Side-chain substitutions in a nanobody designed against the ClpXP protease specificity-enhancing factor

The target is the ClpXP protease specificity-enhancing factor from Sutterellaceae, one of a family of adaptors that deliver tagged proteins for degradation. The site addressed here is a largely hydrophobic surface of β-strands, bordered by helices and loops.

Target sequence: MSRPSIKSYLVQAIWNWCTDVGLTPYVLVRVDDNCVVPQEFVEDGQIIFDISSEATHNLVFEDRELSFEARFGERALRCRVPYRNIAGMFPQEEPNKGMMFSPNSDEPDEEIKQTPPKPVFSRVK

Starting nanobody sequence: QLQLVESGGGLVQAGGSMRLSCAASRNLKNGPFGWHRQAPGKQRELVAKINPAEPKAADSVKGRFTISRDNTKNTVYLQMNSLKVEDTAVYYCAALIISDLVWYWGQGTQVTVSS

Co-folded model of the target and the binder:
Amino acid sequence: MSRPSIKSYLVQAIWNWCTDVGLTPYVLVRVDDNCVVPQEFVEDGQIIFDISSEATHNLVFEDRELSFEARFGERALRCRVPYRNIAGMFPQEEPNKGMMFSPNSDEPDEEIKQTPPKPVFSRVK
Amino acid sequence: QLQLVESGGGLVQAGGSMRLSCAASRNLKNGPFGWHRQAPGKQRELVAKINPAEPKAADSVKGRFTISRDNTKNTVYLQMNSLKVEDTAVYYCAALIISDLVWYWGQGTQVTVSS
Repeated sequence: MSRPSIKSYLVQAIWNWCTDVGLTPYVLVRVDDNCVVPQEFVEDGQIIFDISSEATHNLVFEDRELSFEARFGERALRCRVPYRNIAGMFPQEEPNKGMMFSPNSDEPDEEIKQTPPKPVFSRVK
Repeated sequence: QLQLVESGGGLVQAGGSMRLSCAASRNLKNGPFGWHRQAPGKQRELVAKINPAEPKAADSVKGRFTISRDNTKNTVYLQMNSLKVEDTAVYYCAALIISDLVWYWGQGTQVTVSS
């Protein structure tokens, strides 16, 4: 029903480019209650992940969120990050070649607001 | 400016161990850090890195070198075990400052492994 986030396409494009040219894709996340991330590593409301194929397992670009498994110390966690929470994506090696997103650049489509039913009148005069 | 200062280098015999330290001039608790090295006549290469995900070491030193972080001291370490002559190099630490999107580098510390 709802269309996919445009940011999901942008994130995938940068990931693919990094992979194609041998760079390491980093994702910067602005954390809120909708994220599943290791909270002990959050600093100033943000966290950075290496999301290369070498650093993650079962990385999936879903309709509304990025998900992947990674190890943090001695434990593994399946991280879940809504695209609206992605603040930037950049290659580790050349961070200035990446892209930063504004906080609301990828808000979900609002449901179409239903107008009240039209009055049941004869044709308007 | 961020300043990074490496220490702990020196001369060690093959098979020995050494720990390098990288002290930051300000708190970079969960920012990405990396250790690199440059042997004479070679390009600088990544040796180990750490971010919130698991630490990773390069294949050439996997199982021998371990990167770790002590946030109470603003210090990142490189524990080097089972050292080989080919590990001889200048070792540099680097930190990524997110607000700048720039890696800052230390001055380097010499590690010399004798046979």

Residues are numbered sequentially along each chain, not by an antibody scheme. At the start, the binder's CDR1 meets target Tyr26, Phe41, Glu43 and Ile48. CDR2 lies against the target strand running from Ile47 to Asp50 and reaches Arg71, while CDR3 covers target Leu28, Phe90, Gln92, Pro95 and Met100. All structures and effects described here are computational predictions, judged at the interface rather than measured. Each candidate is built on and compared with the reference, the best design up to that point.

The predicted effect of Glu54Gln on binding is favorable, and this candidate becomes the reference. In CDR2, the glutamate forms a salt bridge and a backbone hydrogen bond with target Arg71, whereas the glutamine only grazes target Ala55 and Arg71. Binder Pro52 also shifts from target Ile48 to Phe72. These contacts, mostly losses, do not explain the gain.

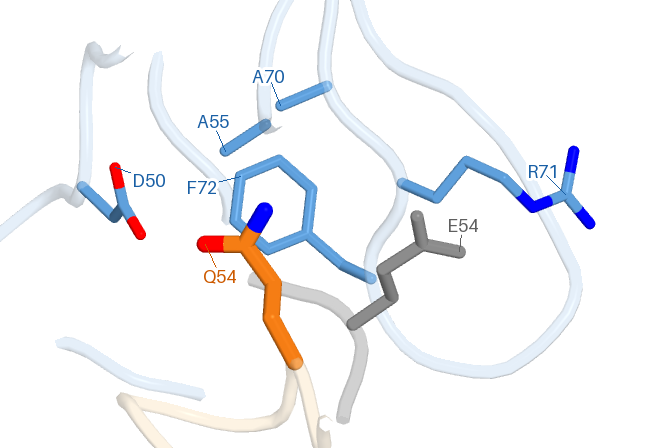
Glu54Gln near target Ala55, Arg71 and Phe72, with the old side chain in gray, the new one in orange and target residues in blue. Each close-up shows one of several predicted models, with close polar atoms joined by dashes; the description keeps to bonds found in a majority of the models.

Trp103Met gives a far worse predicted binder and is discarded. The CDR3 tryptophan rests on target Pro95 and hydrogen bonds to the backbone of target Gln92. With methionine, the nanobody cannot be placed reliably on the target. Methionine has neither the broad ring nor the hydrogen-bond donor, which suggests that one or both help anchor the loop.

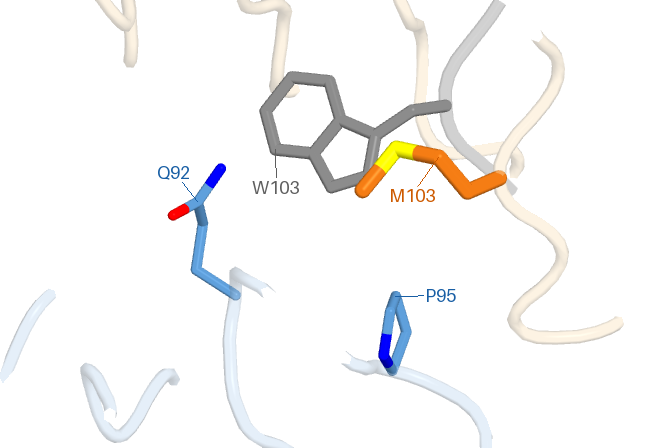
Trp103Met with target Gln92 and Pro95.

Computed scoring places Ala53Val below the reference, so alanine stays. This CDR2 alanine touches target Phe41, and valine reaches target Phe72 as well. However, binder Asn30 loses its packing against Phe41 and binder Pro52 loses Phe72. The branched side chain may gain its contact by displacing its neighbors.

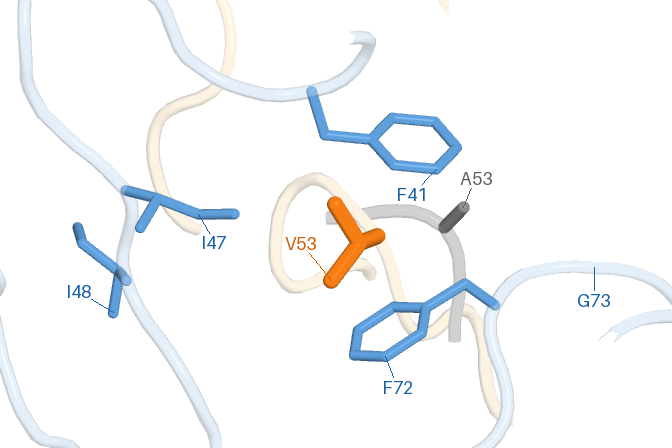
Ala53Val with target Phe41, Ile47, Ile48, Phe72 and Gly73.

The modelled effect of Asn51His with Leu101Asp is strongly detrimental, and neither is kept. In the reference, Asn51 in CDR2 lies against target Tyr26 and hydrogen bonds to the backbone of target Ile48, while Leu101 in CDR3 covers target Phe90 and Met100. The candidate has no dependable binding orientation. Burying a charge on that nonpolar patch is probably costly, but the histidine could also be responsible.

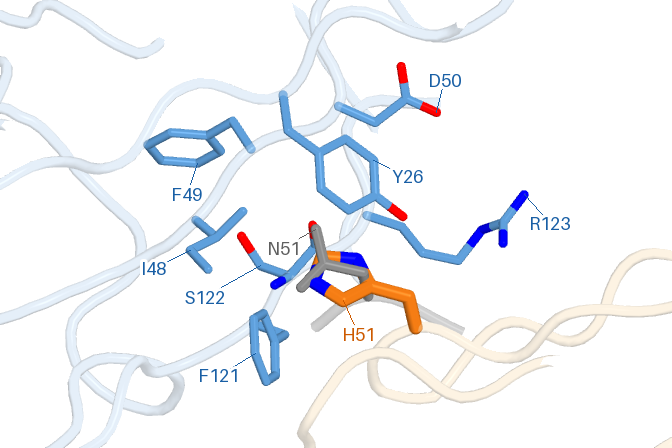
Asn51His with target residues including Tyr26, Ile48, Phe49 and Asp50.

Pro52Ala with Ala53Thr makes a worse predicted binder, and the reference stands. Proline sits against target Phe41 and Phe72, whereas the smaller alanine only brushes target Phe41 and Ile48. At position 53, threonine exchanges target Phe41 for Phe49 and Phe72. Looser coverage of Phe41 is a plausible cause, to which either substitution could contribute.

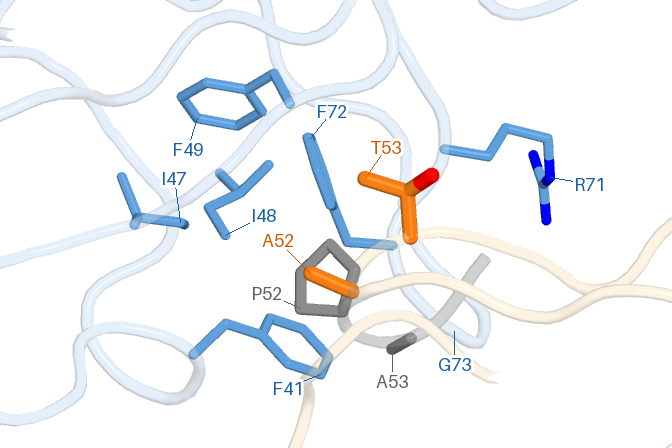
Pro52Ala and Ala53Thr with target residues including Phe41, Ile48, Phe49 and Phe72.

Scoring of the modelled complex places Pro32Leu above the reference, and it is carried forward. This CDR1 position keeps its contact with target Tyr26 but trades target Ile48 for Gln92. Hydrogen bonds appear from binder Asn30 to the backbone of target Glu43 and from binder Lys49 to target Tyr26, although Asn30 no longer leans on target Phe41. The benefit may come from this wider rearrangement as much as from the leucine itself.

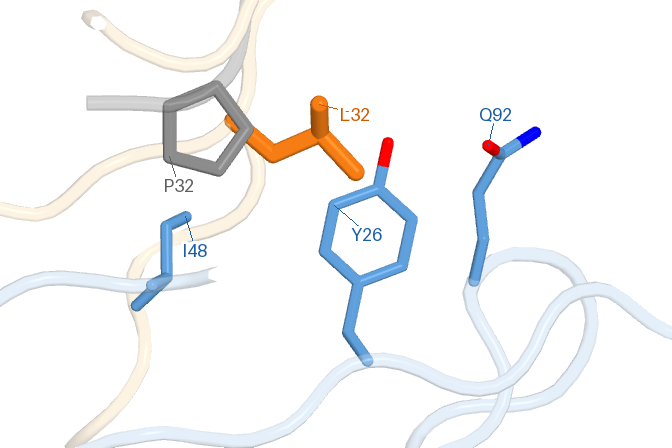
Pro32Leu with target Tyr26, Ile48 and Gln92.

The expected effect of Gln54Tyr on binding is strongly detrimental, so glutamine is retained. In the current reference, the glutamine has settled against target Phe49, Asp50 and Phe72 and hydrogen bonds to the Asp50 backbone. Tyrosine contacts only target Phe72 and Gly73, and binder Asn30 loses its hold on target Glu43. The bulky ring seems unable to take the glutamine's place beside the strand.

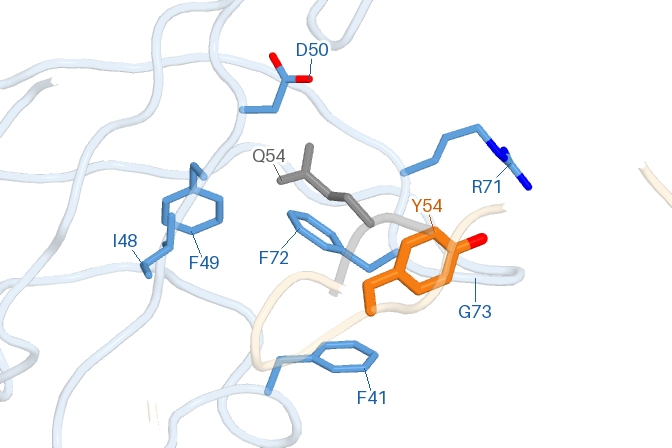
Gln54Tyr with target residues including Phe49, Asp50, Phe72 and Gly73.

Asn51Val yields a far worse predicted binder and is set aside. Valine preserves the packing against target Tyr26 and Ile48 and adds Phe49, but its side chain cannot replace the asparagine's hydrogen bond to the Ile48 backbone. Binder Lys49 also loses its bond to Tyr26, and binder Pro52 leaves target Phe41. In this setting, the added nonpolar contact apparently fails to offset the losses.

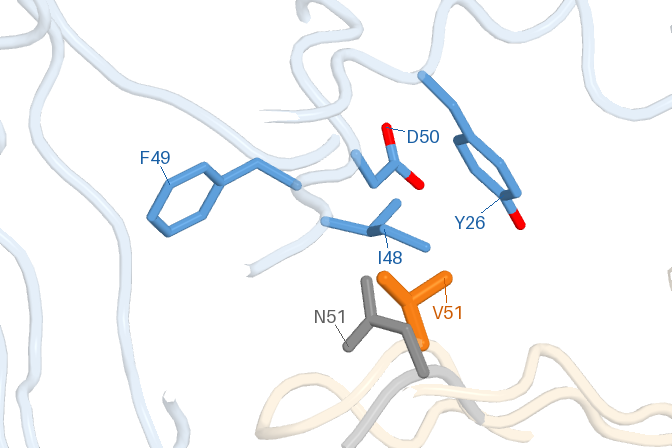
Asn51Val with target Tyr26, Ile48, Phe49 and Asp50.

Ala53Gly with Ile98Val is computed to rank above the reference, and both are adopted. Glycine gives up the alanine's packing against target Phe41 and Phe72 and forms a backbone-to-backbone hydrogen bond with target Gly73, perhaps because it lets the loop approach more closely. In CDR3, valine retains the isoleucine's contacts with target Leu28, Ile48 and Phe90 and adds Met100. The two contributions cannot be separated.

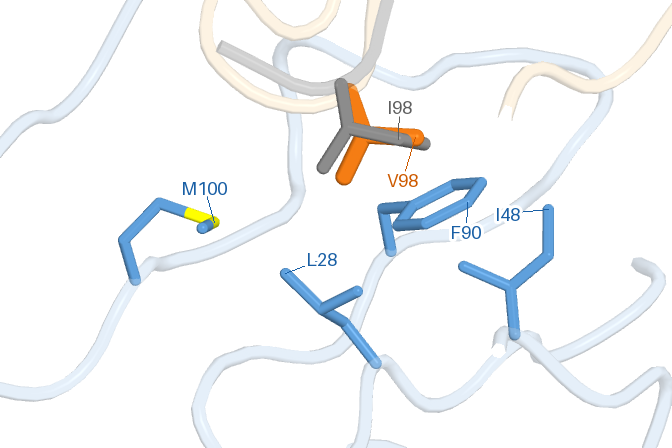
Ile98Val with target Leu28, Ile48, Phe90 and Met100.

The predicted effect of Lys29Asn with Asn51Val is favorable, and the pair enters the reference. In CDR1, Asn29 stays against target Glu43 and Asp44 and gains a hydrogen bond to Asp44. Val51 keeps the packing against target Tyr26 and Ile48 but forfeits the hydrogen bonds to both, while binder Gln54 now bonds to the Ile48 backbone. Valine alone was strongly unfavorable earlier, so its effect appears to depend on context, whether Asn29 or the recently adopted Gly53 and Val98. Gln54 may compensate by satisfying the strand's backbone.

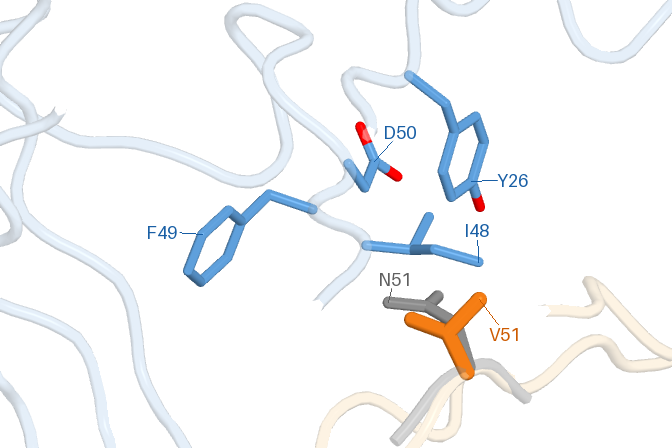
Asn51Val beside target Tyr26, Ile48, Phe49 and Asp50.

Gly53Ala with Leu96Tyr produces a far worse predicted binder, and both are rejected. In the reference, Gly53 bonds to target Gly73 and Leu96 in CDR3 rests on target Phe90 and Pro95. The candidate's placement is too uncertain for contacts to be assigned. Both substitutions add bulk, so crowding at either position is possible.

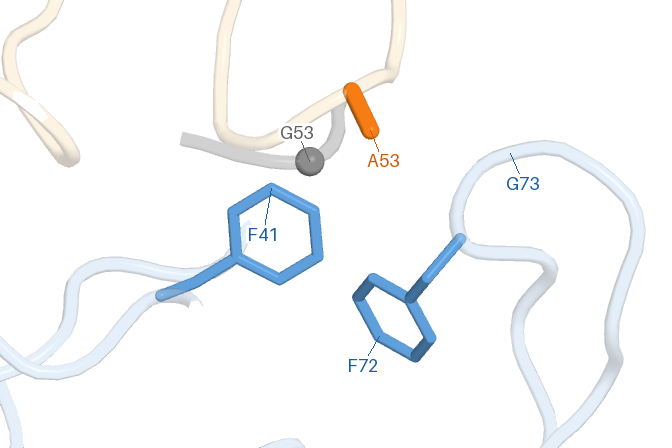
Gly53Ala with target Phe41, Phe72 and Gly73.

Computed scoring puts Asn29Gly with Pro52Ser below the reference, which is unchanged. Glycine loses the asparagine's hold on target Asp44 and scarcely reaches Glu43. Serine exchanges the proline's packing against target Phe41 and Glu43 for a hydrogen bond to the backbone of target Ile48, while binder Gln54 loses its own bond there and its contact with target Phe49. The new bond may thus merely replace an old one, at some cost in packing.

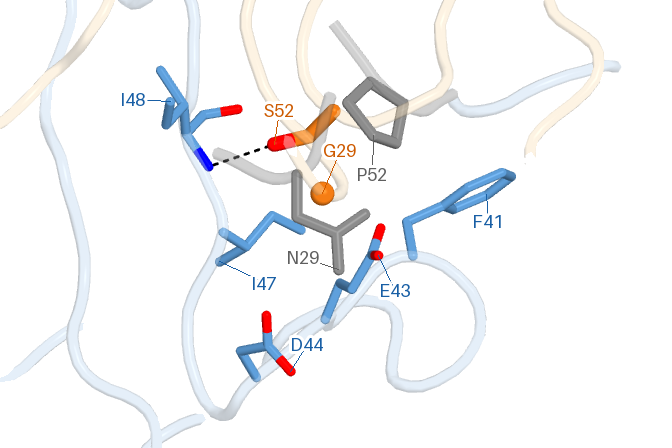
Pro52Ser and Asn29Gly with target Phe41, Glu43, Asp44, Ile47 and Ile48.

The modelled effect of Asn29Gly, Leu32Pro and Pro52Ser together is favorable, and all three are carried forward. Gly29 again makes little contact. The restored Pro32 lies on target Tyr26 and Ile48, releasing Gln92, and Ser52 now touches target Ile47 besides bonding to the Ile48 backbone. Binder Asn30 regains its packing against target Phe41. Only Leu32Pro distinguishes this candidate from the preceding one, so proline is preferred alongside Gly29 and Ser52, although leucine was preferred earlier. Its rigid ring may help seat CDR1 beside the altered CDR2.

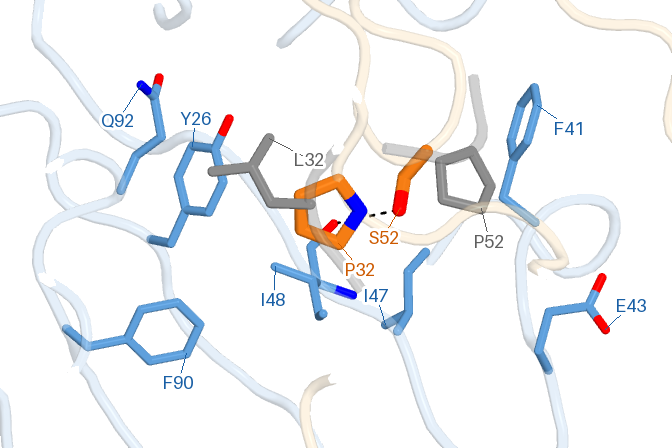
Pro52Ser and Leu32Pro with target residues including Tyr26, Ile47, Ile48 and Gln92.

Lys56Ala with Asp100Glu brings essentially no change in predicted binding, and the reference is kept. The CDR2 lysine only skims target Glu54, and alanine has no lasting contact. Neither acidic residue at position 100 of CDR3 engages the target consistently. A neutral result fits the peripheral location of both positions.

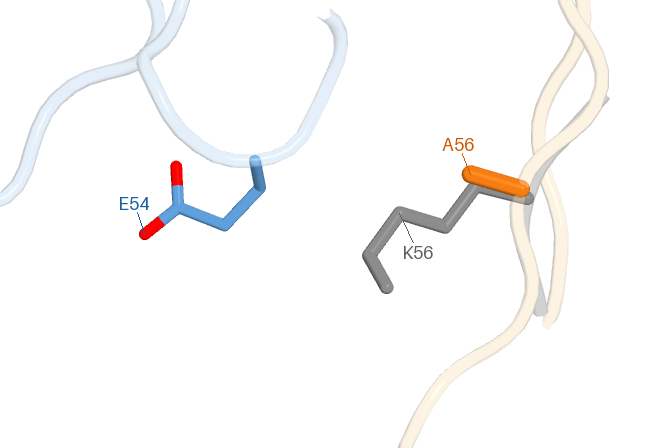
Lys56Ala with target Glu54.

Scoring of the predicted complex places the combination of Asn30Tyr, Gly31Ala, Phe33Val and Lys56Ala about level with the reference, so it is not adopted. Tyr30 keeps the asparagine's contact with target Phe41 and hydrogen bonds to target Glu43 through its own backbone, but no longer packs against that residue. The other three new residues have no stable target partner. Binder Val51 gains target Phe49 and Asp50, and binder Leu96 gains target Tyr26, showing that additional contacts need not improve a design.

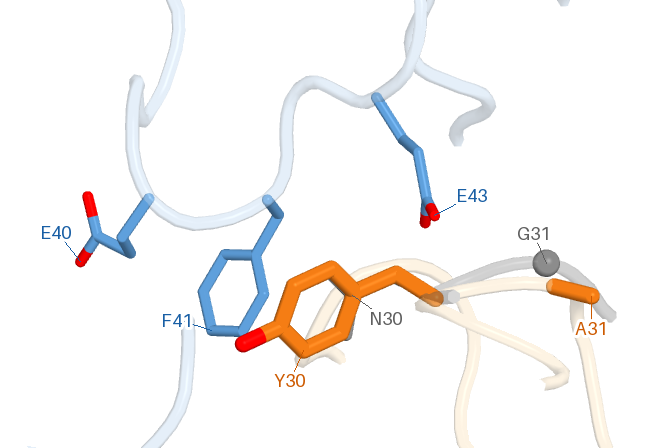
Asn30Tyr and Gly31Ala with target Glu40, Phe41 and Glu43.

The predicted effect of Asn30Tyr, Phe33Val, Pro55Ile and Lys56Ala together is favorable, and this candidate becomes the reference. Tyr30 again meets target Phe41 and Glu43, while binder Val51 gains target Phe49 and binder Leu96 gains target Tyr26. Positions 33, 55 and 56 make no persistent contact with the target. This candidate differs from the preceding one only in retaining Gly31 and introducing Ile55. The contacts do not explain its advantage, though a change in loop conformation might.

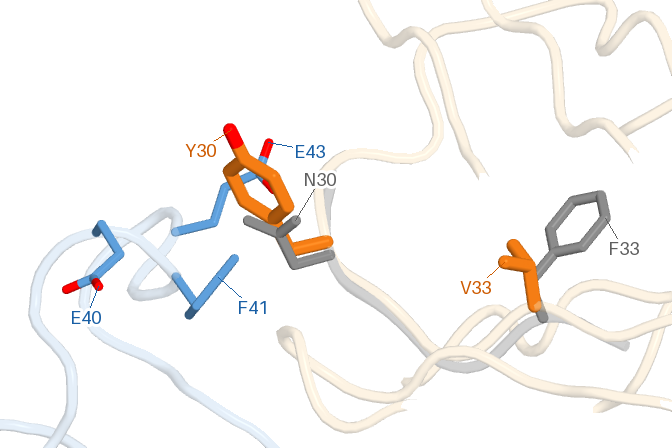
Asn30Tyr and Phe33Val with target Glu40, Phe41 and Glu43.

This last candidate is the best design overall, with a confidently modelled interface and far better predicted binding than the starting nanobody. Relative to the start, it carries Lys29Gly, Asn30Tyr, Phe33Val, Asn51Val, Pro52Ser, Ala53Gly, Glu54Gln, Pro55Ile, Lys56Ala and Ile98Val.

Final nanobody sequence: QLQLVESGGGLVQAGGSMRLSCAASRNLGYGPVGWHRQAPGKQRELVAKIVSGQIAAADSVKGRFTISRDNTKNTVYLQMNSLKVEDTAVYYCAALIVSDLVWYWGQGTQVTVSS

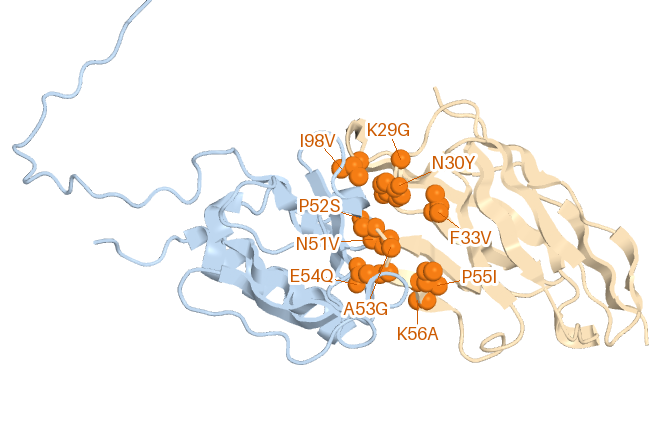
The whole final complex, with the target in pale blue, the binder in pale orange and side chains that differ from the start as orange spheres.

Against this target, the predictions favor a binder that covers the hydrophobic surface and hydrogen bonds to the backbone around it. In CDR3, they favor aliphatic side chains at positions 96, 98 and 101 over target Tyr26, Leu28, Phe90, Pro95 and Met100, with tryptophan at 103 against target Gln92 and Pro95. In CDR2, the preferred arrangement is compact and largely polar: Ser52, Gly53 and Gln54 bond to the backbones of target Ile48, Gly73 and Asp50, respectively, and binder Lys49 pairs with the charge of Asp50. Valine suits position 51 in the designs where a neighbor bonds to the target's Ile48 backbone. In CDR1, asparagine or tyrosine at 30 spans target Phe41 and Glu43, and a nonpolar residue at 32 covers target Tyr26, with proline favored once Gly29 and Ser52 are present.

The predictions disfavor methionine at binder position 103, tyrosine at 54 and branched side chains at 53. Aspartate at 101, histidine at 51 and tyrosine at 96 also warrant caution, although each was tested only with another substitution. Because the outcomes at positions 32 and 51 reverse with the surrounding sequence, residues in CDR1 and CDR2 are best judged in combination.